User: What surface of human nucleoredoxin-like protein 2 (NXNL2) does this antibody Fv cover?

Target: MVDILGERHLVTCKGATVEAEAALQNKVVALYFAAARCAPSRDFTPLLCDFYTALVAEARRPAPFEVVFVSADGSSQEMLDFMRELHGAWLALPFHDPYRHELRKRYNVTAIPKLVIVKQNGEVITNKGRKQIRERGLACFQDWVEAADIFQNFSV

Starting Fv: VH: QVQLVQSGAEVKKPGSSVKVSCKASGGTFSSYAIHWVRQAPGQGLEWMGVIIPIFGTADYNQRFKGRVTITADESTSTAYMELSSLRSEDTAVYYCARDSEYYDYAFDIWGQGTLVTVSS VL: DIVMTQTPLSLSVTPGQPASISCRSSQSLLYSDGETYLHWYLQKPGQSPQLLIYEVSNRFSGVPDRFSGSGSGTDFTLKISRVEAEDVGVYYCMQSTEWPYTFGQGTKLEIK

Modelled complex:
């Protein structure tokens, strides 16, 4: 993920800071564009949380998968409240990082919620991650990991 | 049911400006991009630009960038397109249209259109 | 800008007969995500445009199955297997692969 996140830091829902390179290395990365005031975002976020939890948090062999929330919220407090209320144990760009806007433009995000699945170099695997999760559930991850050319022993 | 309802027809003189409104219903405004497309009488469709209300950003077809301004007001779920320095060639029906993730940047909902007539 | 060229610009069809409309782009409409953002609209007389086909071949909700889309790269086709009187209007292809979004010139379909 160095290519698109550089030497940036990410945050957890508890406020801890992590380095993007270390947290995302050798993983399929989902860029999650959403906001607390967006009703469709609030509807989808629990489903994404269930998906992430099954693959990573509660799996015997965690899948090489990470979510980076890119907030379109109007304030840091709205973003953090949203993460605390509905999000899984994934990561986010800090609210004050202007790169949130650069990522939205890079991936041509014109509506939210949007889930863009990317390779390590930032190349798009699919911009229809929300739709694929709704229609195929956990099965869609196998296609993503194969496209990302990441080979690991994990449960799917 | 999502709808886009536009302001009424206008008659303008050359050199003036027009501001067309596009009000969204159905609670989708901040989540989607609103595009503006025009159609001169007997002619095809021409994309003018877009605003993404939740991000507060607008982008324009370069052909119109110096004369068009697109804005949005989330509190009223209304987008606006203002075209300045009007010419007779600007006589057209002006549409707003929504794109959404469901239809992958296709325009699934269109306003009814606003006729702007520019004449002396 | 991506130029979209439709042919024919006008056609006149006897009811019940097929119609075919071609749309060609000046560059590939295949985006880096593997998707092709080519769409078709119908503008019936006196109405706003309405979506018919999105992403080359997917019919929009409520569109009859006599409408079909196909193509790839730079060449795309809309087919109507049996033209009906309600199909009268102007058909437009549009690309949404990159800004500015661009439309074909339109194809006017009339009934003989």
């Amino acid at each position: 993920m160095v290519d698109i996140l550089g030497e940036r830091h990410l945050v957890t829902c508890k406020g801890a800071t992590v380095e993007a390179e270390a947290a995302l290395q050798n993983k399929v990365v989902a860029l999650y564009f959403a906001a607390a005031r967006c009703a469709p975002s609030r509807d989808f976020t629990p489903l994404l949380c269930d998906f992430y939890t099954a693959l990573v948090a509660e799996a015997r062999r965690p899948a090489p998968f990470e979510v980076v929330f890119v907030s379109a919220d109007g304030s840091s407090q709205e973003m953090l409240d949203f993460m605390r209320e509905l999000h899984g144990a994934w990561l986010a760009l800090p609210f004050h990082d202007p790169y949130r806007h650069e990522l939205r433009k890079r991936y041509n995000v014109t509506a939210i919620p949007k889930l863009v699945i990317v390779k390590q170099n930032g190349e798009v695997i699919t911009n229809k991650g929300r739709k694929q999760i709704r229609e195929r559930g956990l099965a869609c991850f196998q296609d993503w990991v194969e496209a990302a050319d990441i080979f690991q022993n994990f449960s799917v | 049911q999502v709808q886009l309802v536009q302001s009424g027809a206008e008659v303008k003189k050359p050199g003036s400006s027009v501001k067309v409104s596009c009000k969204a219903s159905g609670g989708t405004f901040s989540s989607y991009a609103i595009h503006w497309v025009r159609q001169a009488p007997g002619q095809g469709l021409e994309w003018m630009g877009v605003i993404i209300p939740i991000f507060g950003t607008a982008d324009y077809n370069q052909r119109f960038k110096g004369r068009v301004t697109i804005t949005a007001d989330e509190s009223t779920s209304t987008a606006y397109m203002e075209l300045s320095s009007l010419r007779s060639e600007d006589t057209a029906v002006y549409y707003c249209a929504r794109d959404s993730e469901y239809y992958d940047y296709a325009f699934d909902i269109w306003g009814q259109g606003t006729l702007v007539t520019v004449s002396s | 800008d991506i130029v979209m060229t439709q042919t024919p610009l006008s056609l006149s069809v006897t009811p019940g007969q097929p119609a075919s409309i071609s749309c060609r782009s000046s560059q590939s409409l295949l985006y880096s995500d593997g998707e092709t953002y080519l769409h078709w609209y119908l503008q019936k007389p006196g109405q706003s445009p309405q979506l018919l086909i999105y992403e080359v071949s997917n019919r929009f909700s409520g569109v009859p199955d006599r409408f079909s889309g196909s193509g790839s790269g730079t060449d795309f086709t809309l087919k109507i297997s049996r033209v009906e009187a309600e199909d009268v209007g102007v058909y437009y292809c549009m690309q949404s692969t990159e800004w500015p979004y661009t439309f074909g010139q339109g194809t006017k379909l009339e009934i003989k």

Advisor: The modelled site consists mostly of loops, together with part of a helix and a few strand residues. All structures and binding outcomes here are predicted, not measured. Numbering runs sequentially along each chain rather than following an antibody scheme.

User: What does heavy-chain S31K do?

Advisor: Predicted binding is unchanged and poor. The starting Fv cannot be placed reliably on the target, and a long, positive side chain in CDR-H1 doesn't alter that. The start remains the current lead.

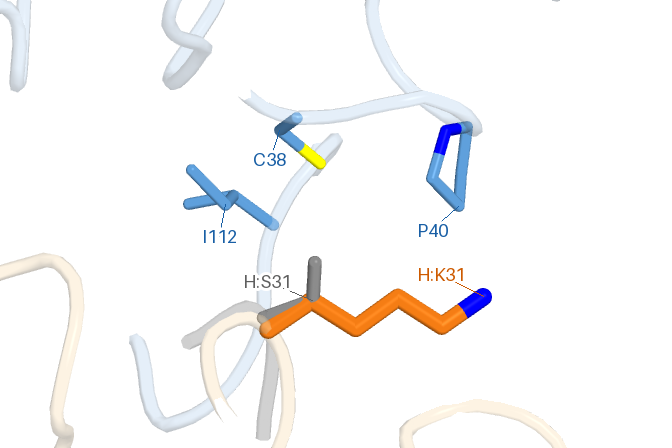
Heavy-chain S31K with target C38, P40 and I112, showing the old side chain in gray, the new in orange and target residues in blue. In every panel, a dashed line is a polar contact in that particular model; the text goes by what most predictions agree on, which may be fewer bonds.

User: And heavy-chain V50E?

Advisor: It ranks just as poorly and is dropped. With an acid replacing valine in CDR-H2, there is still no dependable binding mode to interpret.

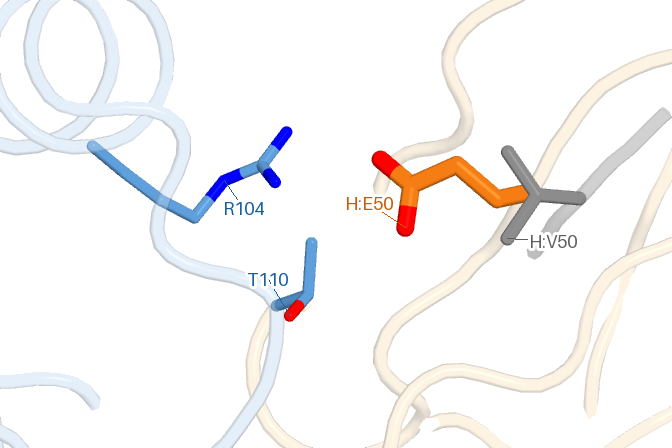
Heavy-chain V50E with target R104 and T110.

User: What about heavy-chain Y105W?

Advisor: Predicted affinity rises sharply, making this the current lead. The Fv now takes a definite position, with the CDR-H3 tryptophan lying against target N108 and T110 and hydrogen-bonding to the N108 backbone. Its broad ring and NH donor probably suit this loop better than tyrosine's phenol.

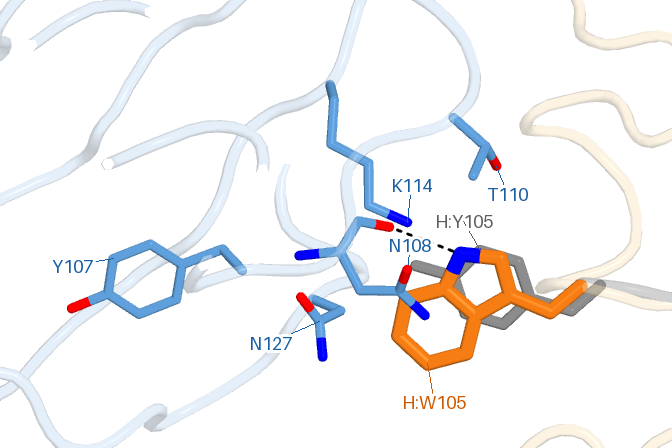
Heavy-chain Y105W with target N108, T110 and N127.

User: How does heavy-chain F55E/D99Q with light-chain S32L fare?

Advisor: It ranks far worse, losing any reliable placement. In the current lead, heavy-chain F55 nestles against target A72, R104, V109 and I112, heavy-chain D99 hydrogen-bonds to target T110, and light-chain S32 grazes target V124. Putting a charge in the phenylalanine's largely nonpolar niche is a plausible cause, but no substitution is isolated.

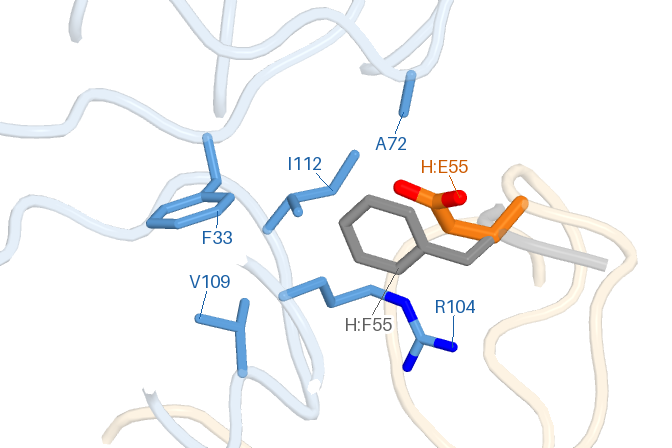
Heavy-chain F55E with target A72, R104, V109 and I112.

User: And heavy-chain I54W/F55Y/W105N?

Advisor: Predicted binding is greatly reduced, and the placement again becomes uncertain. Heavy-chain I54 normally rests against target A35, R37 and I112, so enlarging it and its neighbor may crowd that surface. Asparagine also removes the ring covering target N108 and T110. Any of these could contribute, and the current lead stays.

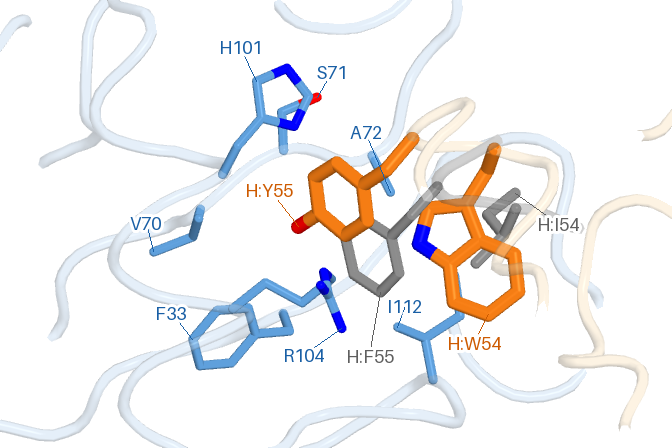
Heavy-chain I54W/F55Y with target F33, A72, R104 and I112.

User: What happens with heavy-chain V50E plus light-chain T97I/W99L?

Advisor: This mutant ranks better and becomes the current lead. Heavy-chain E50 brushes target N108 and T110, where valine made no lasting contact. Light-chain position 97 stays unengaged, and light-chain L99 skims only target N108, whereas tryptophan also skimmed T110. Elsewhere, packing appears at target A111, E123 and V124 and is lost at P40 and V109. These contacts don't clearly explain the gain.

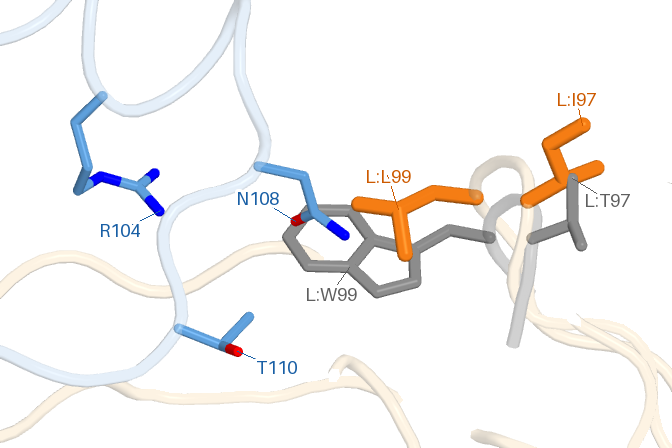
Light-chain T97I/W99L with target R104, N108 and T110.

User: What about heavy-chain E101G/Y102E/Y103S with light-chain I97T/L99W?

Advisor: Predicted affinity rises slightly, and all are kept, restoring the original light chain. Heavy-chain G101 gives up a salt bridge to target R130, but heavy-chain E102 pairs with both R130 and R134, which tyrosine hardly reached. Heavy-chain S103, unlike its predecessor, contacts target N127 and K128 and hydrogen-bonds to the N127 backbone. Light-chain W99 hydrogen-bonds to target N108.

Heavy-chain E50 also gains a salt bridge to target R104, while heavy-chain D104 loses one to target K128. Such trades may explain the small margin.

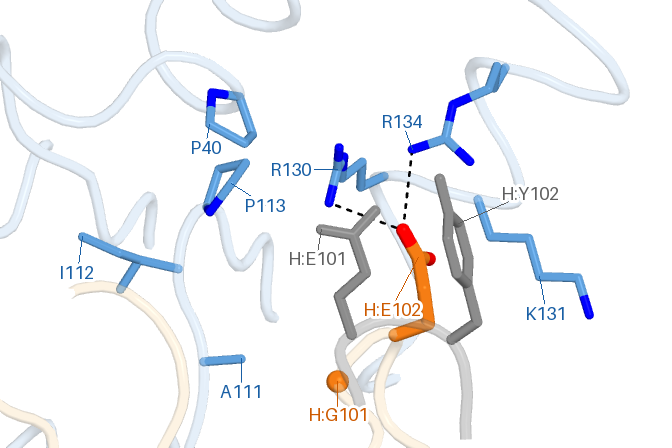
Heavy-chain E101G/Y102E with target A111, R130 and R134.

User: And heavy-chain T57E with light-chain E98Q?

Advisor: Predicted binding is essentially unchanged, so the pair is not kept. Heavy-chain E57 replaces threonine's hydrogen bond to target R104 with salt bridges to R104 and K105. Heavy-chain E50 loses its own bridge to that arginine, however. Light-chain position 98 has no persistent contact either way.

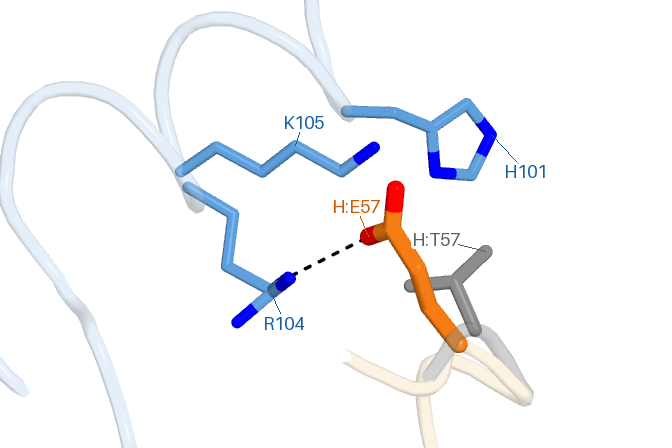
Heavy-chain T57E with target H101, R104 and K105.

User: What does heavy-chain D59Q do?

Advisor: It ranks about the same, and the current lead stands. Neutral glutamine loses the salt bridge to target R104 but still leans on K105. New packing by heavy-chain I52 and F55 may compensate.

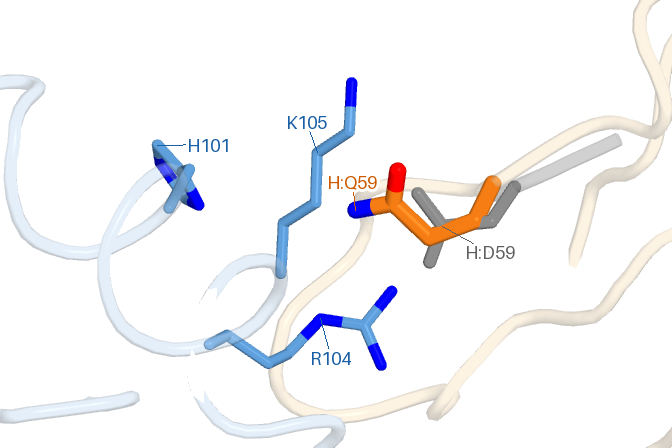
Heavy-chain D59Q with target H101, R104 and K105.

User: How about heavy-chain F55W/T57E?

Advisor: Predicted affinity holds roughly level, so neither is carried forward. Tryptophan keeps phenylalanine's partners and extends to target F33, S71, R100 and H101. Glutamate adds a hydrogen bond to target H101 and a salt bridge to K105. Meanwhile, heavy-chain I54 leaves target I112 and light-chain W99 loses its hydrogen bond to target N108, perhaps cancelling the gains.

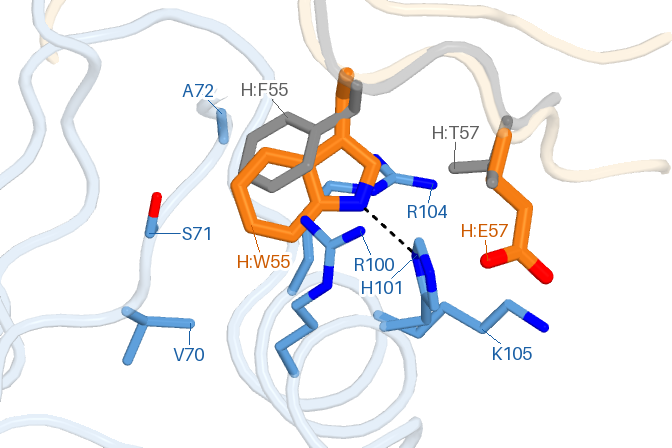
Heavy-chain F55W/T57E with target A72, H101, R104 and K105.

User: And heavy-chain T57E alone?

Advisor: Predicted binding is slightly improved, and this becomes the current lead. Where threonine hydrogen-bonded to target R104, glutamate forms a salt bridge and also hydrogen-bonds to target H101. Heavy-chain D104 regains its bridge to target K128, while heavy-chain E50 loses its bridge to target R104. An acid seems to suit this basic helix, though only modestly, since neither earlier pairing shows a benefit.

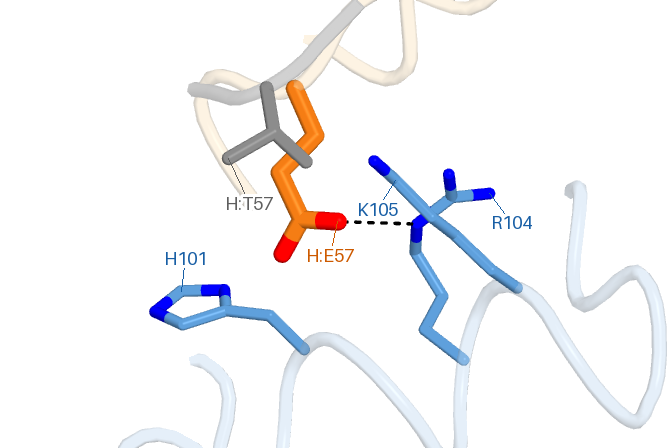
Heavy-chain T57E with target H101, R104 and K105.

User: What comes of heavy-chain E57T/G101E with light-chain W99Y?

Advisor: Predicted affinity falls, and the mutant is discarded. Threonine gives up the bonds to target H101 and R104, and heavy-chain E101 finds no stable partner. Light-chain Y99 still touches target N108 but lacks tryptophan's hydrogen bond and its contact with target K105. A looser hold on the helix may be responsible, though the substitutions cannot be separated.

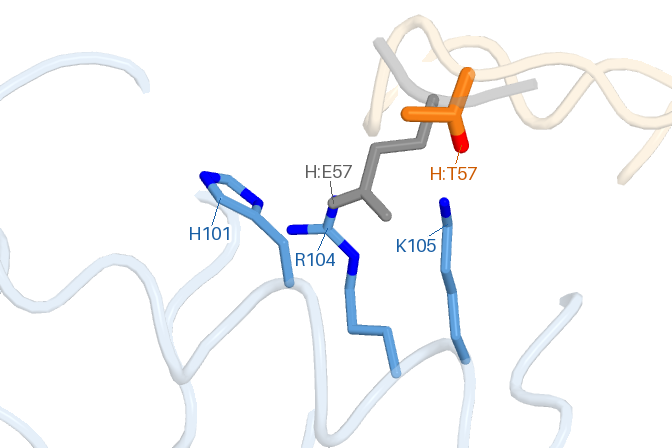
Heavy-chain E57T with target H101, R104 and K105.

User: And heavy-chain F55W/S103G?

Advisor: It ranks level with the current lead, which stays. Tryptophan again reaches target F33, S71, R100 and H101, but leaves I112. Glycine loses serine's hydrogen bond to target N127, and heavy-chain E57 loses its bridge to target R104. The extra packing appears to be offset.

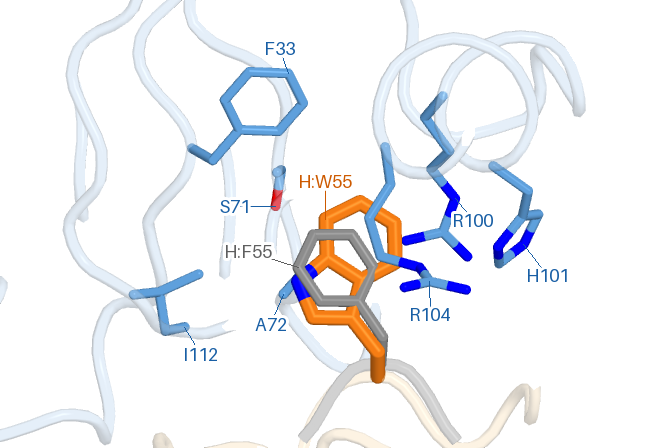
Heavy-chain F55W with target F33, S71, R100, H101 and I112.

User: What about heavy-chain T28D?

Advisor: Predicted binding is about the same, and threonine stays. It has no regular partner, and aspartate only grazes target C38, A39 and P40. This position looks peripheral, and those residues offer no complementary charge.

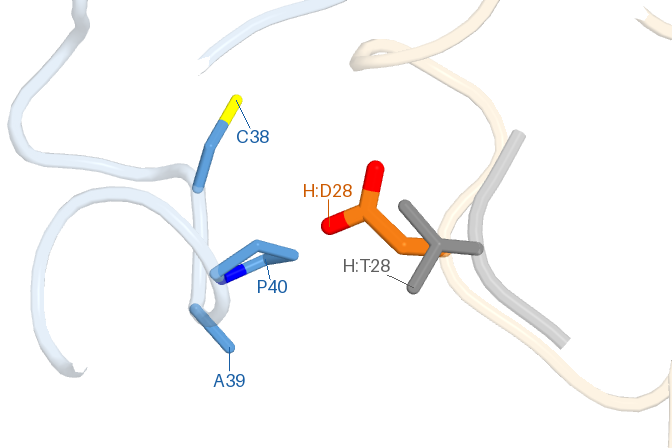
Heavy-chain T28D with target C38, A39 and P40.

User: How does heavy-chain I54V/F55W fare?

Advisor: Predicted affinity hardly moves, leaving the current lead in place. Valine keeps target R37 and I112, trades A35 and A72 for C38, and hydrogen-bonds to R37 through its backbone. Tryptophan spreads further and hydrogen-bonds to target H101, but heavy-chain E57 again loses its bridge to target R104. The larger ring seems to redistribute contacts without net benefit.

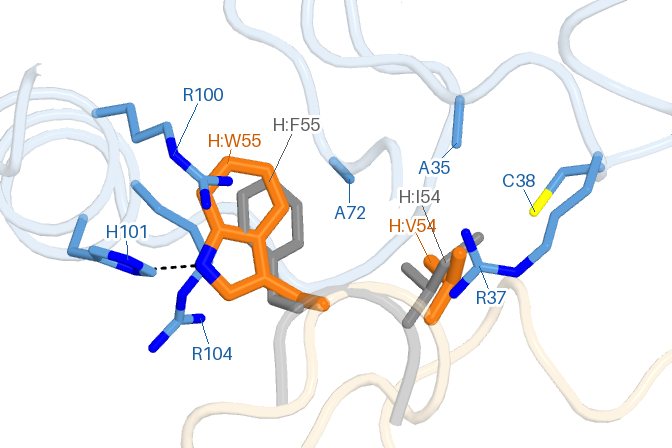
Heavy-chain I54V/F55W with target R37, C38, H101 and R104.

User: Which design is best overall?

Advisor: The one carrying heavy-chain V50E/T57E/E101G/Y102E/Y103S/Y105W with the original light chain. It ranks far better than the start, and its interface is confidently predicted.

Final Fv: VH: QVQLVQSGAEVKKPGSSVKVSCKASGGTFSSYAIHWVRQAPGQGLEWMGEIIPIFGEADYNQRFKGRVTITADESTSTAYMELSSLRSEDTAVYYCARDSGESDWAFDIWGQGTLVTVSS VL: DIVMTQTPLSLSVTPGQPASISCRSSQSLLYSDGETYLHWYLQKPGQSPQLLIYEVSNRFSGVPDRFSGSGSGTDFTLKISRVEAEDVGVYYCMQSTEWPYTFGQGTKLEIK

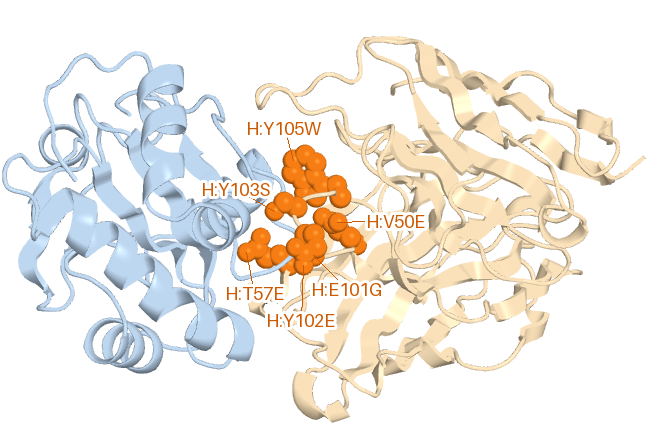
The final complex, with the target pale blue, the binder pale orange and side chains that differ from the start as orange spheres.

User: So what does this target want from a binder?

Advisor: Above all, the predictions favor tryptophan at heavy-chain 105, against target N108 and T110. Heavy-chain A33 and D99 and light-chain W99 and Y101 add hydrogen bonds to that loop. Heavy-chain 54 and 55 appear to need hydrophobic side chains near target A72 and I112, with isoleucine and phenylalanine sufficient.

Around this core, the predictions favor acids facing basic residues: heavy-chain E57 at target R104, and heavy-chain D104 and light-chain E55 at target K128. Expect little from each added salt bridge, since another is often lost.

They disfavor combinations that charge heavy-chain 55 while replacing D99, that enlarge heavy-chain 54 while removing W105, or that give up both heavy-chain E57 and light-chain W99.